The binder covered a largely helical surface of a Sphingomonas TonB C-terminal domain-containing protein. Aromatic side chains lay there among small alanines and glycines, and neighboring loops supplied a proline and an arginine.

Target sequence: MDWTTLPDLPYRTAPQMTPAMHDWARGQVRARKCRARRLVDGRPAVRVEVAVLVHSEDGVRATIPRAIGCPSIEQYAAGLVAGFSRNNLTQRTAAPGAAWYRATVTFAWRQ

Starting minibinder, 63 residues: NEKDANASPKARKDLREDARIYVRMFLPKGFSIEQIADMMFFGFSEFSEEKIRETLEEAAAEQ

Predicted structure:
Amino acid sequence: MDWTTLPDLPYRTAPQMTPAMHDWARGQVRARKCRARRLVDGRPAVRVEVAVLVHSEDGVRATIPRAIGCPSIEQYAAGLVAGFSRNNLTQRTAAPGAAWYRATVTFAWRQ
Amino acid sequence: NEKDANASPKARKDLREDARIYVRMFLPKGFSIEQIADMMFFGFSEFSEEKIRETLEEAAAEQ
Repeated sequence: MDWTTLPDLPYRTAPQMTPAMHDWARGQVRARKCRARRLVDGRPAVRVEVAVLVHSEDGVRATIPRAIGCPSIEQYAAGLVAGFSRNNLTQRTAAPGAAWYRATVTFAWRQ
Repeated sequence: NEKDANASPKARKDLREDARIYVRMFLPKGFSIEQIADMMFFGFSEFSEEKIRETLEEAAAEQ
């Protein structure tokens, strides 16, 4: 999978992260199941890219998280993207047949 | 809840089916029902959070 060439998944309505989602990711880092290698607005962060297979007639058919060495956060991000994309993609993304897109989930928290 | 009473039969079927898939996929990986519900809240906003959690609990009990 060439992640650099994947078009962004075009949500009709931008999904919203909840504090609980961010807090859970912080717990994974504190438990040493992941390393927060990023800062987002000065906050520790983990960013997960998720490949999304979209069929023009069936919608989202698969989500595959990019491996970043954090299996629990990768799986959670894939589940979140599947939920965020349910009935929430613009018609312009429904190319005939199937295509892969990239969605990004960023977990960020106060230390 | 009035949202739950107004949901279509199709939407109710989709919720039950997706709840089973989510439970089968994520419960064995160590995610709690509450975390799985978080994955579903946005996409199933026609339902209350309580209904989504209850549906997930029902799906978990079926295994």

The binder's Phe26 (helix 2), Phe31 (the following loop), Gln35 and Met39 (helix 3) covered a patch formed by the target's Trp24, Gln75, Tyr76, Gly79 and Leu80. Binder Asp14, Gly43, Phe44 and Glu46 gathered around target Arg86.

All structures and outcomes here were computed, not measured. Each round made one or more swaps in the parent, the best design up to that point.

In round 1, the binder bearing D38E/M39K was predicted to engage the target far less tightly than its parent, and no reliable complex emerged. Binder Asp38 had only grazed the target, whereas Met39 had rested on target Tyr76, Gly79 and Leu80. Burying a charged lysine there was probably costly, though the two swaps were not separated.

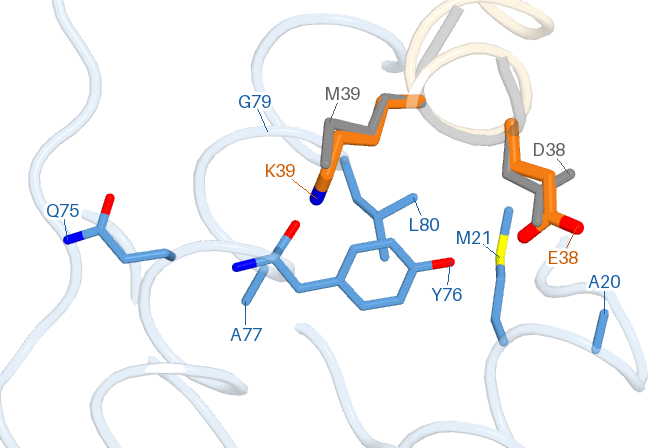
D38E/M39K laid onto the parent's pose near target Ala20, Met21, Tyr76, Gly79 and Leu80, with old side chains gray, new ones orange and target residues blue. Here and below, any dashes link polar atoms that lie close in one sampled model; the text goes by what most predictions agree on, which may be fewer bonds.

For D38E/F44L in round 2, the computed verdict was strongly unfavorable, again without a dependable pose. Leucine removed the binder ring that had lain against target Arg86, while glutamate lengthened an acidic side chain beside mostly nonpolar target residues. Either could have done the damage.

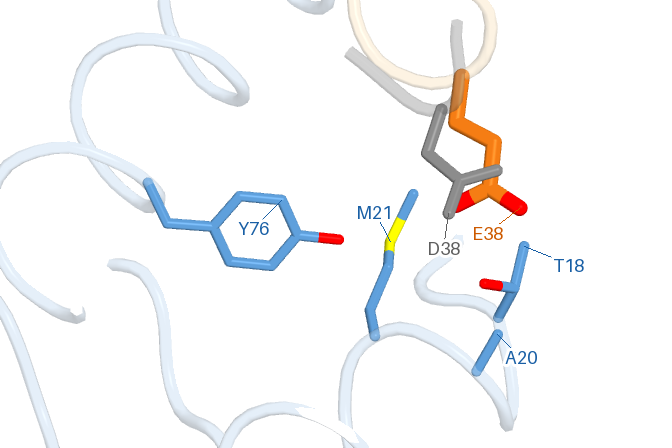
D38E beside target Thr18, Ala20, Met21 and Tyr76.

Round 3 tried K29H in helix 2, and predicted binding worsened sharply. Binder Lys29 had lain against target Gln75, which histidine hardly reached. A long, flexible side chain may suit that gap, although this small change in contact hardly explained so large a loss.

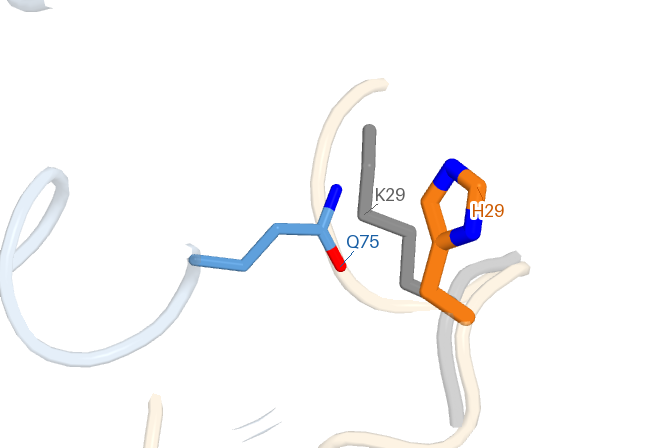
K29H beside target Gln75.

As a result of E46Y in round 4, predicted affinity was lost. Glu46, in the binder loop after helix 3, had formed a salt bridge with target Arg86, and the uncharged tyrosine found no lasting partner. Binder Asp18 picked up a bridge to the same arginine, apparently without making up the difference.

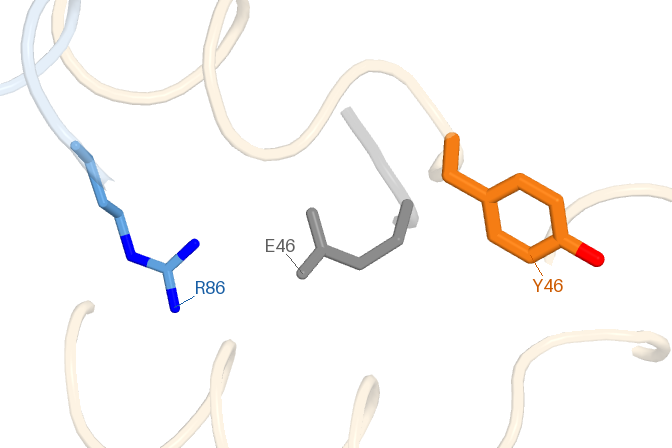
E46Y near target Arg86.

In round 5, the binder bearing D38H/F44Y was predicted to bind more tightly and became the parent. Where aspartate had made only glancing contact, binder His38 settled against target Thr18, Ala20 and Met21 and hydrogen-bonded to Thr18. Binder Tyr44 lay against target Arg86 as phenylalanine had. A largely neutral ring at position 38 plausibly suited its surroundings better than a carboxylate, but neither swap was tested alone.

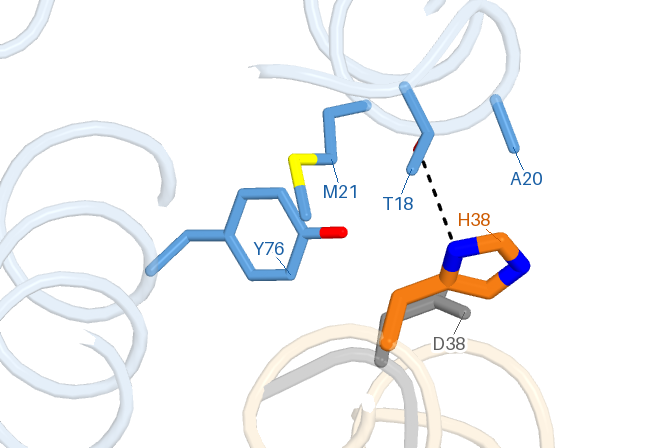
D38H with target Thr18, Ala20, Met21 and Tyr76.

For Y22F/F42N in round 6, the modelled verdict was strongly unfavorable. Without its hydroxyl, binder residue 22 in helix 2 traded a hydrogen bond to the backbone of target Gly83 for packing against Ala82 and Gly83. In helix 3, binder Phe42 had spanned target Thr13, Ala14, Pro15 and Phe84. Asparagine kept only Phe84 and added a hydrogen bond to the target's Gln16 backbone, probably a poor exchange for broad nonpolar contact.

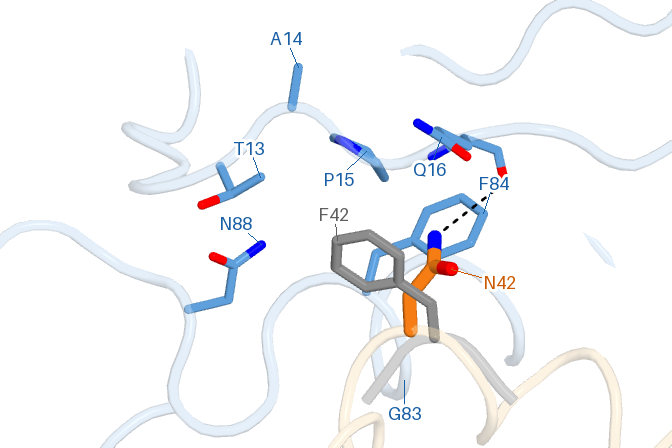
F42N among target Thr13, Ala14, Pro15, Gln16 and Phe84.

Round 7 tried Q35I, and predicted binding improved, so the swap was carried forward. Glutamine had touched target Trp24, while isoleucine reached Tyr76 as well, suggesting that a compact, branched side chain fitted these rings better. Binder His38 also moved its hydrogen bond and some packing from target Thr18 to Tyr76.

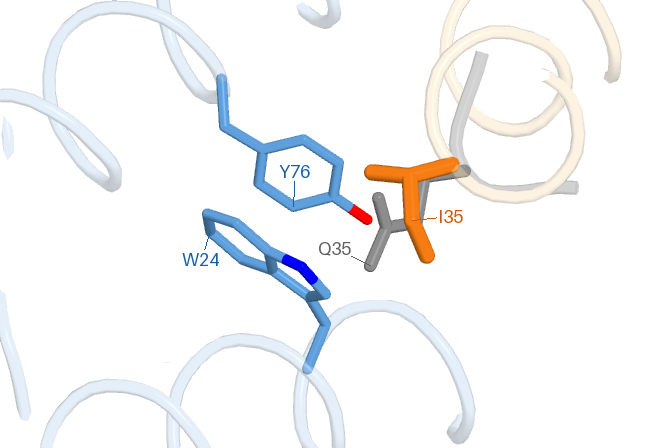
Q35I beside target Trp24 and Tyr76.

With F42N alone in round 8, much predicted affinity was lost. Asparagine retained target Phe84 but gave up Thr13 and Pro15, and binder His38 lost its hold on target Met21 and Tyr76. This swap was therefore damaging even without Y22F, probably because a small amide could not fill the ring's place.

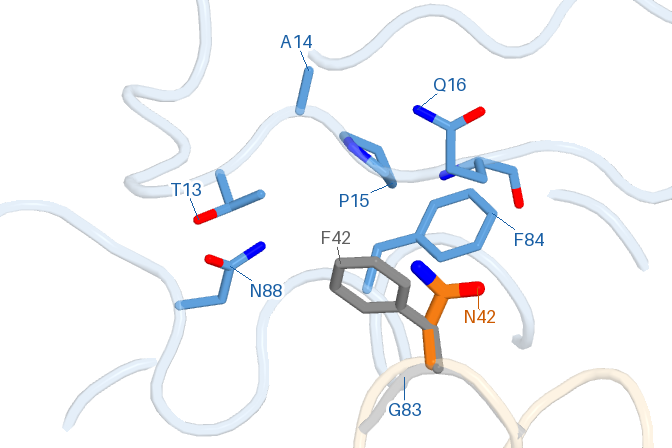
F42N with target Thr13, Pro15 and Phe84.

In round 9, the binder bearing Y44E was predicted to engage the target far less tightly, and it could not be placed with confidence. Binder Tyr44 had both leaned on target Arg86 and hydrogen-bonded to it. Glutamate might seem a natural partner for arginine, but this position appeared to need a ring, which can lie flat against the guanidinium group.

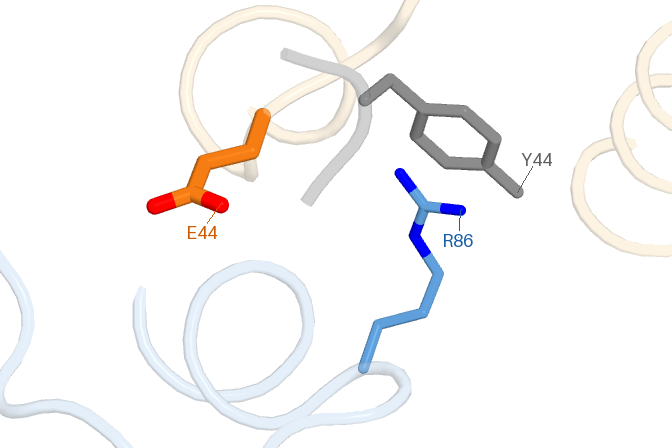
Y44E beside target Arg86.

For F26H/Y44E in round 10, the computed verdict was strongly unfavorable, with no trustworthy complex. Binder Phe26 had covered target Gln75 and Gly79, and histidine offered a smaller, more polar ring. Since Y44E had caused a similar collapse alone, the effect of F26H remained unknown.

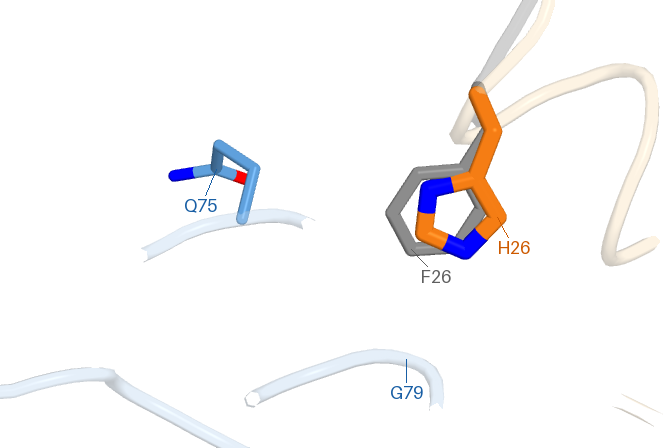
F26H laid onto the parent's pose beside target Gln75 and Gly79.

Round 11 tried M39V, and predicted binding worsened greatly, leaving no reliable pose. Binder Met39 had reached across target Tyr76, Gly79 and Leu80. Valine is also hydrophobic, but it was probably too short to fill the hollow over the glycine, and it is less at home in a helix.

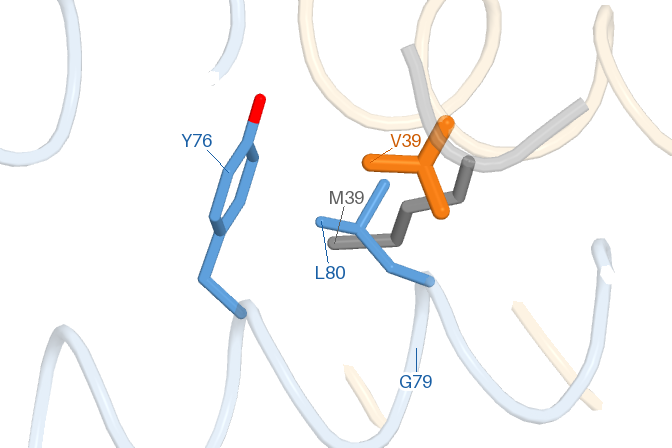
M39V facing target Tyr76, Gly79 and Leu80.

As a result of F42T in round 12, predicted affinity fell steeply. Like asparagine, threonine kept target Phe84 but lost Thr13 and Pro15, and binder His38 again shed contacts. That both small polar residues behaved alike suggested a need for a large nonpolar side chain to join the target's loop and helix.

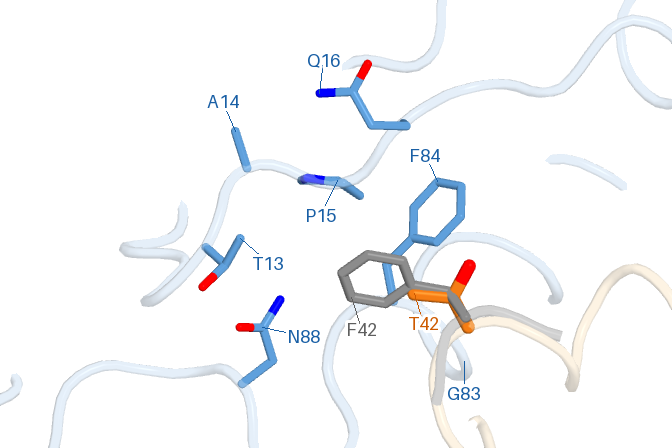
F42T among target Thr13, Pro15 and Phe84.

In round 13, the binder bearing Y22F/M39F was predicted to bind about as tightly as the parent, which was retained. Binder Phe39 covered the same target residues as methionine, consistent with a need for nonpolar reach. Binder Phe22 lost the backbone hydrogen bond but rested on target Gly83 and Arg86. Elsewhere, binder Asp18 gained a salt bridge to target Arg86 while binder Lys29 let go of target Gln75, so gains and losses may have cancelled.

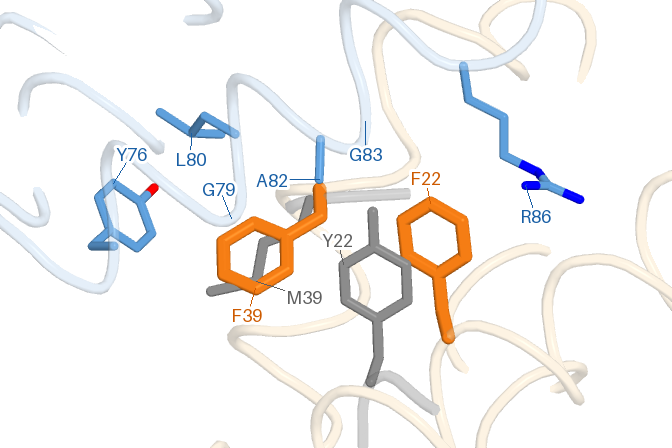
Y22F/M39F with target Tyr76, Gly79, Leu80, Ala82, Gly83 and Arg86.

For I35T in round 14, the modelled verdict was neutral, and the parent kept isoleucine. Threonine still touched target Trp24 and Tyr76, although binder His38 lost some contacts. Isoleucine and threonine both branch at the beta carbon, so shape may have mattered more here than hydrophobicity.

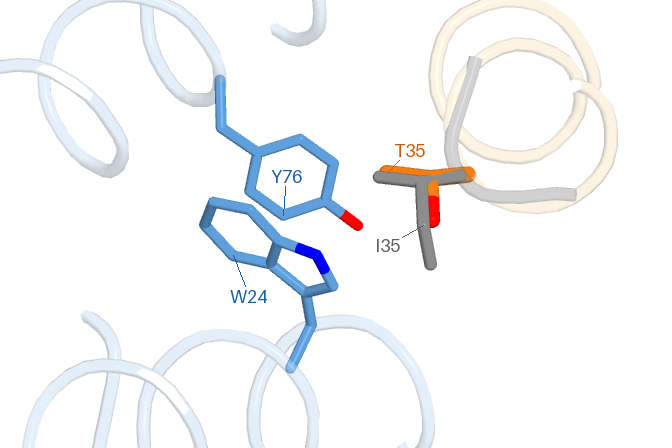
I35T beside target Trp24 and Tyr76.

Round 15 tried F31H, and predicted binding worsened sharply. Binder Phe31 had nestled against target Trp24, Gln75 and Tyr76, whereas histidine made only a hydrogen bond to Gln75. Binder Lys29 and His38 lost hydrogen bonds too. A new polar contact apparently could not replace the packing of a nonpolar ring.

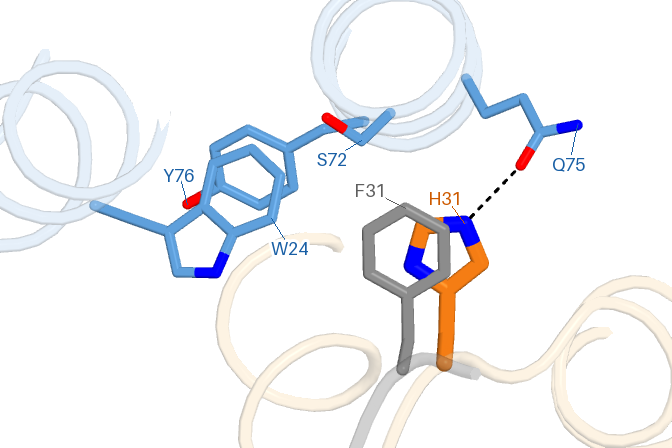
F31H among target Trp24, Ser72, Gln75 and Tyr76.

As a result of M25R/Y44F in round 16, predicted affinity was gained, and both swaps were kept. Binder Met25 in helix 2 had lacked a steady partner, but arginine, long and rich in hydrogen-bond donors, bonded to both backbone and side chain of Thr63 on a target strand. Binder Phe44 gave up tyrosine's hydrogen bond yet stayed against target Arg86, which gained a salt bridge from binder Asp18. The new link to the strand was a plausible source of the gain, though it was not isolated.

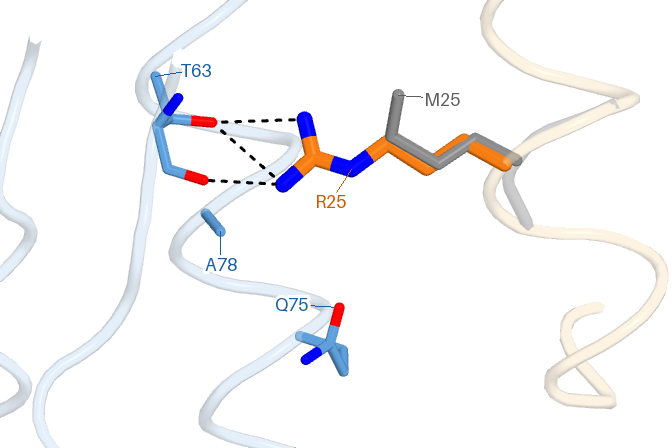
M25R near target Thr63, Gln75 and Ala78.

The best design overall carried M25R/Q35I/D38H, with position 44 back at its original phenylalanine. Its interface was confidently modelled, and its predicted binding was far better than that of the starting design.

Final sequence: NEKDANASPKARKDLREDARIYVRRFLPKGFSIEIIAHMMFFGFSEFSEEKIRETLEEAAAEQ

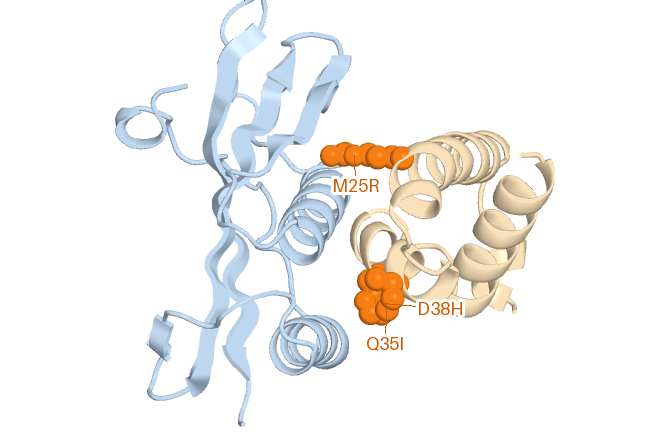
The whole final complex, with the target pale blue, the binder pale orange and the side chains of M25R/Q35I/D38H as orange spheres.

Taken together, the predictions favored a binder built on large nonpolar side chains: Phe31 against target Trp24 and Tyr76, Phe42 across target Pro15 and Phe84, and methionine, or perhaps phenylalanine, at position 39 over target Gly79 and Leu80. Around target Arg86 they favored an aromatic ring at binder position 44, with the acidic Asp14, Asp18 and Glu46 retained nearby.

Elsewhere on the binder, they preferred lysine to histidine at 29 and a beta-branched residue at 35. Histidine at 38 and an arginine at 25 reaching target Thr63 also belonged to favored designs, though each arrived with a second swap. The predictions argued against small or polar replacements at binder positions 31, 39 and 42 and against glutamate at 44, even where a new hydrogen bond or an opposite charge looked attractive.